Nanobody variants against a DUF3102 domain-containing protein

The nanobody covers a patch of helices and adjoining loops on a DUF3102 domain-containing protein from Acetobacteraceae, a surface that mixes nonpolar side chains with polar and charged ones. All structures and shifts in binding described here come from computation, not measurement.

Target sequence: MSRRLKLDAPPPPVLIEGDARVHALKAAKSEPQRAEEFVSEISRLWSRAQGAFLEIGQLLIRAKDVLPHGEYMAAVEAELPFSARTAYQLREAARWAMSGLVPMERLPGAYSTIYLLSTLEPPLLQEAEQDGLIRPELKRAELIEWRRRKGRGDDGRDERRARLDQLRRQRARLEEEIARLEAELEHP

Starting nanobody: EVQLLESGGGEVQPGGSLRLSCAASGFTFSNYPMSWYRQAPGKQREWVSVITMNGYAHYAESVKGRFTISRDNAKNTLYLQMSSLRAEDTAVYYCAKAKRGGLVYYNPGFLYWGQGTLVTVKP

Co-folded model of the target and the binder:
Amino acid sequence: MSRRLKLDAPPPPVLIEGDARVHALKAAKSEPQRAEEFVSEISRLWSRAQGAFLEIGQLLIRAKDVLPHGEYMAAVEAELPFSARTAYQLREAARWAMSGLVPMERLPGAYSTIYLLSTLEPPLLQEAEQDGLIRPELKRAELIEWRRRKGRGDDGRDERRARLDQLRRQRARLEEEIARLEAELEHP
Amino acid sequence: EVQLLESGGGEVQPGGSLRLSCAASGFTFSNYPMSWYRQAPGKQREWVSVITMNGYAHYAESVKGRFTISRDNAKNTLYLQMSSLRAEDTAVYYCAKAKRGGLVYYNPGFLYWGQGTLVTVKP
Repeated sequence: MSRRLKLDAPPPPVLIEGDARVHALKAAKSEPQRAEEFVSEISRLWSRAQGAFLEIGQLLIRAKDVLPHGEYMAAVEAELPFSARTAYQLREAARWAMSGLVPMERLPGAYSTIYLLSTLEPPLLQEAEQDGLIRPELKRAELIEWRRRKGRGDDGRDERRARLDQLRRQRARLEEEIARLEAELEHP
Repeated sequence: EVQLLESGGGEVQPGGSLRLSCAASGFTFSNYPMSWYRQAPGKQREWVSVITMNGYAHYAESVKGRFTISRDNAKNTLYLQMSSLRAEDTAVYYCAKAKRGGLVYYNPGFLYWGQGTLVTVKP
């Protein structure tokens, strides 16, 4: 049996009308021909997608505010097609974007980069502004590298300590996620 | 145009409390984060606290737990409730708003300021 054939050589899928993925596939049928036309259309679609992520975050904030905590978790967050971690990051990115701490027109486009900005304490955010990072073109990788270099501004020991603390926080969050999943597998 | 008017300063004993107010006009108050700064004699003006457009507060470490920032968007007024005051809190306190495109707790040269209100904590 060819692996390609059985799971694999079904007739081409019949796309179900009304599915959001069907609309996305039809929209991708535009016909750019030059590099700048591809960049323009891809950038437009990227910006629209990132705006939708912030709208999702805003709605999650409102749901969390309006509903009792247990109902928000069970009836909303548990029913969504993305993880609790993703929901948290979307809420934090939207909350921070709506804070006005950085004007909207100066925020990076990607919600994940906005989320990382939201983790900067006020003095470090001030340094980011002084170093020219607060701009729409900011990439996630640039911010990560900038944070790493700032940790080296002391004697290097402080940078290593800060990095260690960051990793410990990540480990704690992962351990919480693992424990939650283990509990879910025990109580389906 | 942008006008910020601080009030509520005065003399207090150590451990005392004061509530500062800032009446704002000339802009849509609810669309901006607002900050308090202070300047002690002979020192540079320093950030004290910020409240975001959506109501979240941040504080300098030196005042965390003792000061509470709040806002009343209906009255276009910013507040700073100060408690457990110490001699080092003696300063002129300023209400601040960022200029267009600026960050509200970045570089004082990009902020609108009020005239300030003096807080004196007697030794």

Residues are numbered sequentially along each chain, not by an antibody scheme. Every change is made in the binder and judged against the current lead, initially the starting nanobody.

What do T52S in CDR2 and L103N in CDR3 do together? They give a far poorer predicted binder. In the lead, Thr52 rests on target Ser99 and Leu101, and Leu103 on target Val102 and Glu129. The variant cannot be placed reliably, so its contacts are unknown, but a polar amide may be a poor substitute for leucine against the target's valine.

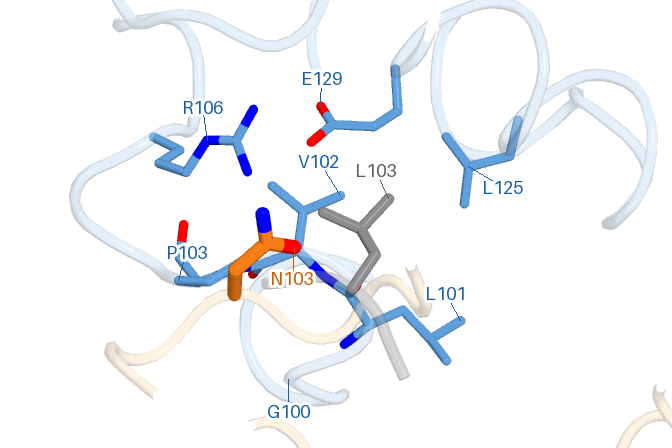
L103N is overlaid on the earlier pose, with the old side chain gray, the new one orange, and target residues including Val102, Leu125 and Glu129 blue. The close-ups each come from a single predicted structure, whose polar contacts are dashed; the text follows the consensus of the predictions, so the two can differ.

How does the combination of P33Q in CDR1, V50L in CDR2 and L103Y fare? It is far less likely to bind, by the model. The lead's Pro33 and Val50 both meet target Leu101, and the proline also touches target Gly100. No dependable pose emerges. All three replacements are larger, so crowding is plausible, though none can be blamed individually.

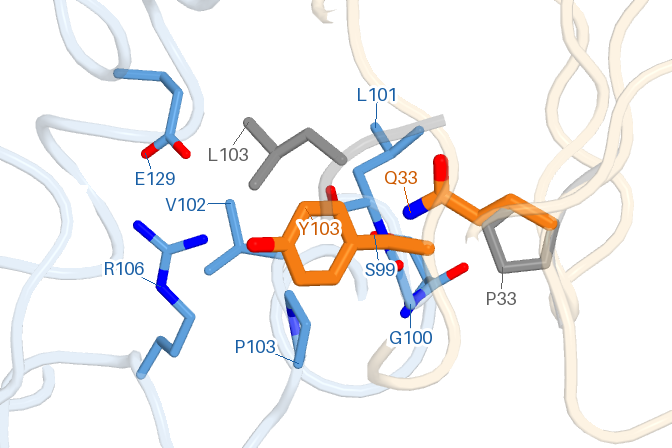
L103Y and P33Q are overlaid on the earlier pose near target Gly100, Leu101, Val102 and Glu129.

What follows from T52A with V104N in CDR3? The pair underperforms in silico. Binder Ala52 still touches target Ser99 and Leu101, while Asn104 loses the valine's faint contact with that leucine. The nanobody shifts: its Trp47 and Tyr56 gain contacts, but its Met53 loses a backbone hydrogen bond to target Ser99, and its Pro33 and Val50 leave target Gly100 and Leu101, respectively. This looser fit against the loop may explain the result.

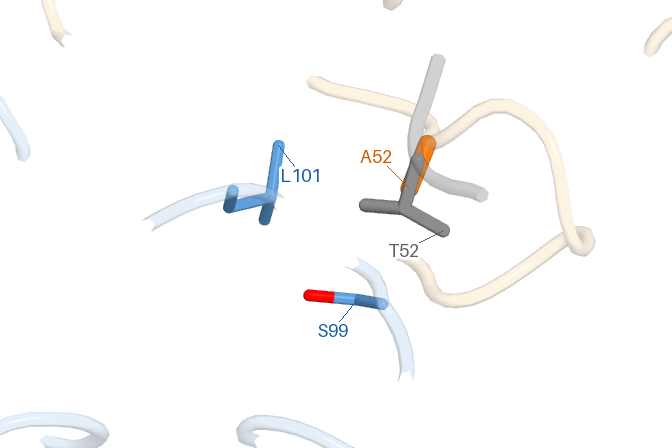
T52A is shown beside target Ser99 and Leu101.

What is the effect of M53I in CDR2 with Y106G in CDR3? The pair is predicted to be beneficial, and this variant becomes the current lead. Binder Ile53 keeps methionine's backbone hydrogen bond to target Ser99 and its packing against Ser99 and Gly100. Binder Gly106 only grazes target Gln126, whereas tyrosine lay across Gln126, Glu129 and Gln130. The contacts do not explain the gain, although a less flexible side chain at 53 or less bulk at 106 could help.

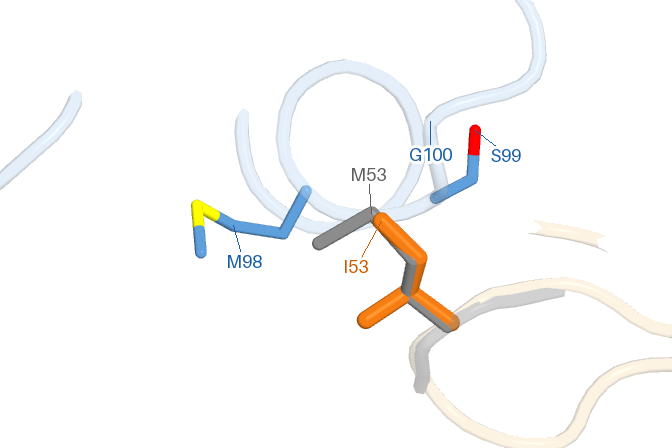
M53I is shown with target Met98, Ser99 and Gly100.

How does the new lead respond to T52G with G101S in CDR3? The result is a poorer predicted binder. Without a side chain, binder position 52 leaves target Leu101 and hardly reaches Ser99. Binder Ser101 merely brushes target Pro103, and glycine's backbone hydrogen bond to target Arg106 is gone. The binder's Ile53 and Leu103 also lose some packing, which new contacts from its Tyr56 apparently do not offset.

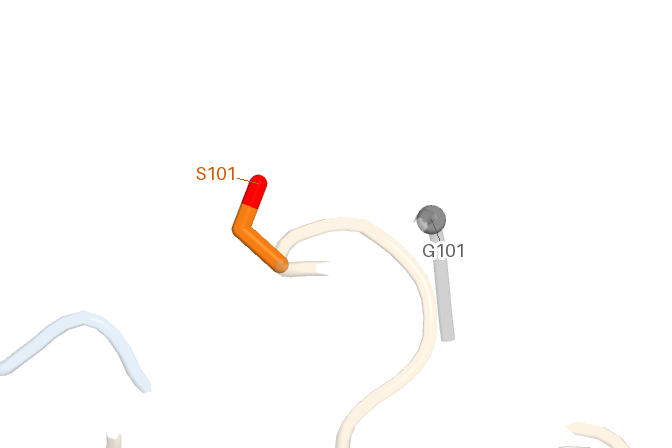
G101S is shown with the old binder overlaid on the new pose and no target residue near enough to draw.

What happens with P33A and I53F? They are predicted to be strongly deleterious. In the lead, both positions press on target Gly100, and Ile53 also bonds to the backbone of target Ser99. The variant has no trustworthy placement. Losing proline's rigid ring, adding a bulky phenyl group, or both might spoil the fit to this loop.

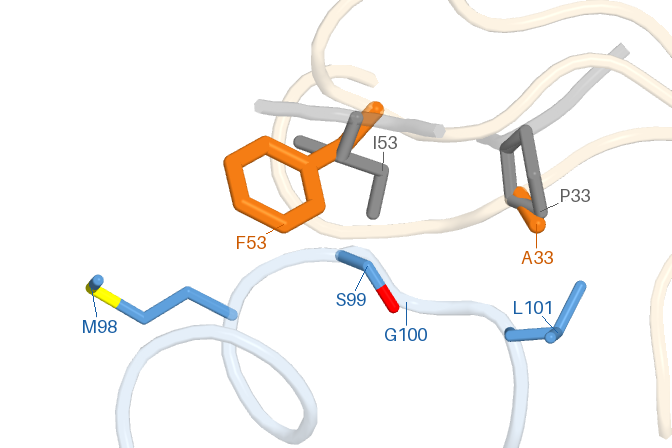
I53F and P33A are shown near target Met98, Ser99, Gly100 and Leu101.

Where do Y56D in CDR2 and G101E and Y105V in CDR3 leave the design? It outperforms the current lead in silico and replaces it. Binder Asp56 forms a salt bridge with target Arg95, where tyrosine only packed. Binder Glu101 retains the backbone bond to target Arg106, and Val105 stays on target Pro122 and Leu125 while releasing Leu101. The binder's framework Trp47 now reaches target Pro123, and its Gly106 backbone bonds to target Gln126. Charge pairing and closer seating of CDR3 may both contribute.

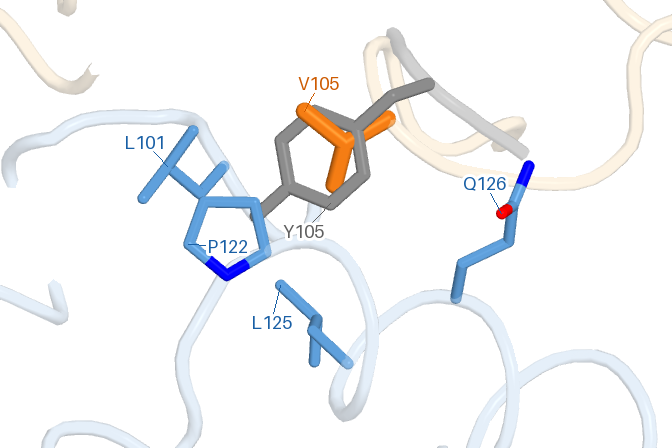
Y105V is shown with target Leu101, Pro122, Leu125 and Gln126.

What comes of pairing P33L with L103F? The pair is predicted to destabilize the complex greatly. The lead's Leu103 nestles among target Val102, Leu125, Glu129 and Ile134, a largely nonpolar pocket. Phenylalanine instead lies on target Leu101 and Pro122, bonding to the former's backbone, which suggests that the ring does not fit the pocket. Binder Leu33 adds contact with target Leu101, but Val50 loses it, and the bond to target Arg106 disappears.

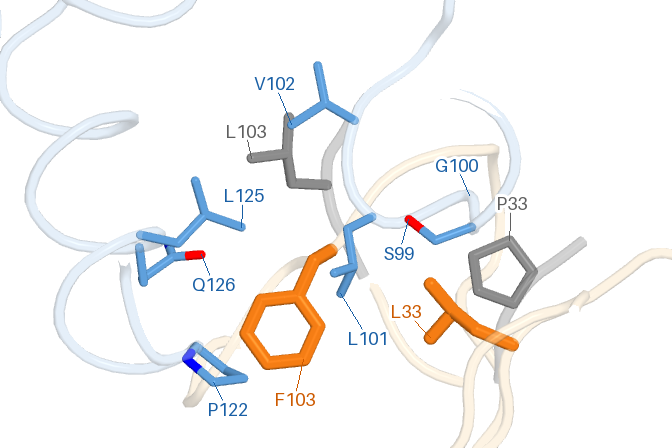
L103F and P33L are shown with target residues including Gly100, Leu101, Val102 and Pro122.

How do I53H and H58M, both in CDR2, compare with the lead? They make a much poorer predicted binder. Binder His53 trades the backbone bond to target Ser99 for a hydrogen bond to the backbone of target Met98, and neighboring binder Asn54 loses its bond to the backbone of target Arg95. Binder Met58 keeps histidine's contact with target Pro122 and adds Leu101. The original hydrogen bonds may matter more than the added packing.

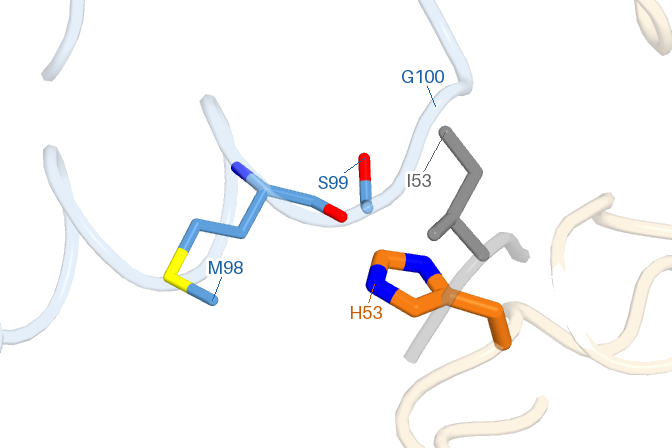
I53H is shown beside target Met98, Ser99 and Gly100.

What if CDR3 takes V105Y and P108G? Binding becomes far less likely, by the model. Binder Tyr105 regains target Leu101 and bonds through its backbone to target Gln126, but binder Gly106 loses its own bond there. The binder's Leu103 slips off target Leu125, and its Trp47 off target Pro123. Binder position 108 has no stable contact either way, so tyrosine's bulk or a more flexible loop could be responsible.

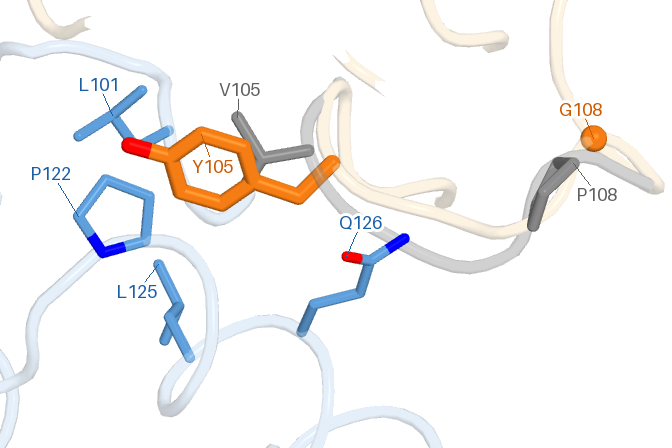
V105Y and P108G are shown with target Leu101, Pro122, Leu125 and Gln126.

How does a trial of V50S with L103W turn out? It underperforms by a wide margin in silico. No reliable pose is available, leaving only inference. Serine removes the nonpolar surface that binder Val50 offers target Leu101, and tryptophan is probably too large for the pocket that binder Leu103 occupies.

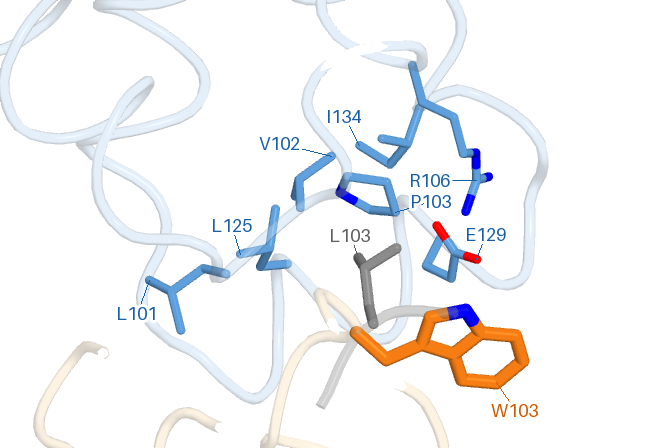
L103W is shown with target residues including Val102, Leu125, Glu129 and Ile134.

What do I53L and G106H bring? Their predicted effect is strongly deleterious. Binder Leu53 preserves isoleucine's contacts. Binder His106 lies against target Gln126 and Glu129 but lacks glycine's backbone bond, while the binder's Leu103 and Val105 both leave target Leu125, and the leucine also leaves target Ile134. A large side chain at 106 may prop CDR3 away from the helix, consistent with the earlier Y106G trial.

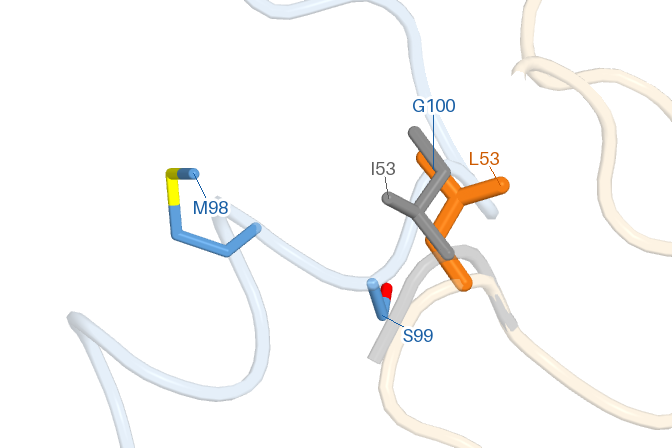
I53L is shown next to target Met98, Ser99 and Gly100.

What results from V50F with D56E? The complex is predicted to be greatly destabilized. Binder Glu56 keeps the salt bridge to target Arg95, and Phe50 extends from target Leu101 onto Pro122. Meanwhile, the binder's Val105 loses target Pro122, its Trp47 loses target Pro123, and its Gly106 no longer bonds to target Gln126. The ring may be displacing its neighbors.

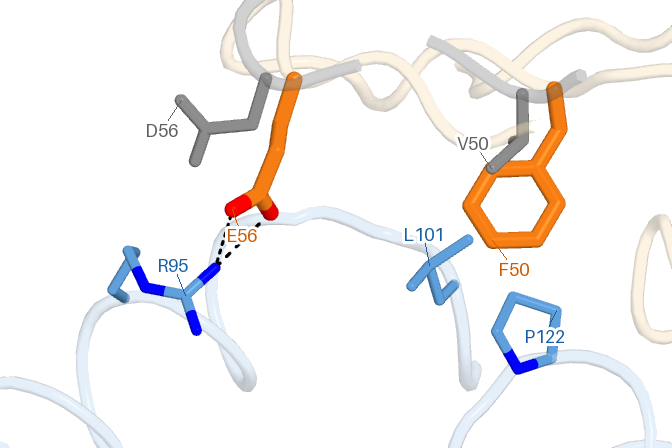
V50F and D56E are shown with target Arg95, Leu101 and Pro122.

How does T52G fare alongside E101G? The pair is predicted to be roughly neutral, so the current lead stays. Binder Gly52 only skims target Ser99 and Leu101, but added packing by the binder's Pro33, Asn54 and Asp56 may compensate. Binder Gly101 keeps the bond to target Arg106, which uses the binder's backbone and needs no side chain.

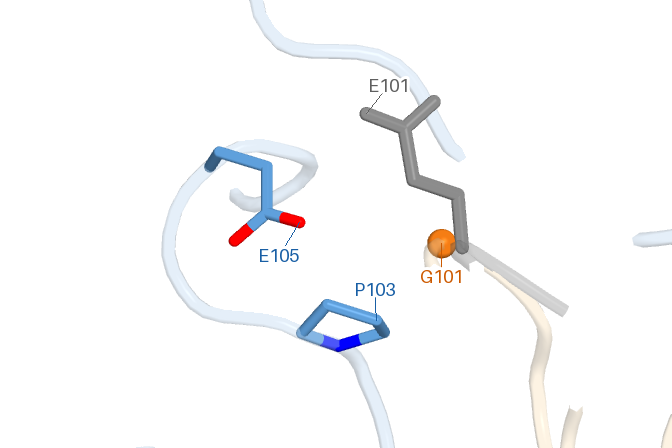
E101G is shown near target Pro103 and Glu105, with the old binder overlaid on the new pose.

What do E101S and F110D do in CDR3? They give a better predicted binder, and both are kept. Binder Ser101 retains the backbone bond to target Arg106 and adds a hydrogen bond to target Glu105, an acid that glutamate might have repelled. Serine made neither bond alongside T52G, so context seems to matter. Binder Phe110 had no consistent contact, and Asp110 sits near the like-charged target Glu129, so its contacts offer no reason for the gain.

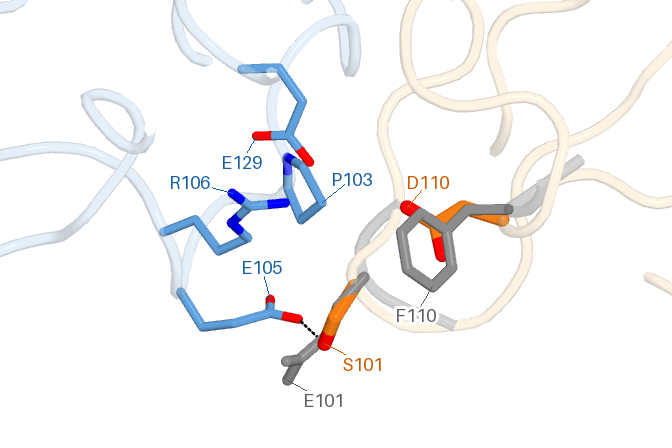
E101S and F110D are shown with target Pro103, Glu105, Arg106 and Glu129.

This last variant is the best overall and a far better predicted binder than the start, from which it differs by M53I, Y56D, G101S, Y105V, Y106G and F110D.

Final nanobody: EVQLLESGGGEVQPGGSLRLSCAASGFTFSNYPMSWYRQAPGKQREWVSVITINGDAHYAESVKGRFTISRDNAKNTLYLQMSSLRAEDTAVYYCAKAKRSGLVVGNPGDLYWGQGTLVTVKP

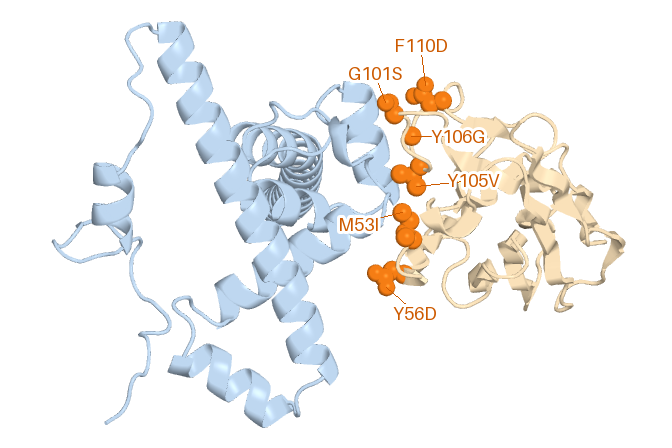
The whole final complex is shown with the target pale blue, the binder pale orange, and side chains that differ from the start as orange spheres.

Because changes always come in groups, the preferences at single positions are inferences. Around target Ser99, Gly100 and Leu101, the predictions favor compact nonpolar binder residues, namely Pro33, Val50 and Ile53, with the hydrogen bonds from binder positions 53 and 54 to the target's backbone intact. They favor aspartate at binder position 56, opposite target Arg95, and a small hydrogen-bonding residue at 101, beside target Glu105 and Arg106. Along the helix bearing target Leu125, they favor binder Leu103 in the nonpolar pocket, a modest valine at 105 and glycine at 106, with the binder's Trp47 and His58 covering target Pro122.

Binder position 52 can lose its side chain in at least one setting, and the value of binder Asp110 remains uncertain. The predictions disfavor variants that replace the binder's Pro33, Val50 or Leu103, whether with larger, smaller or more polar residues, and those with aromatic rings at 53, 105 or 106. On this surface, extra bulk often gains a local contact while neighboring contacts are lost.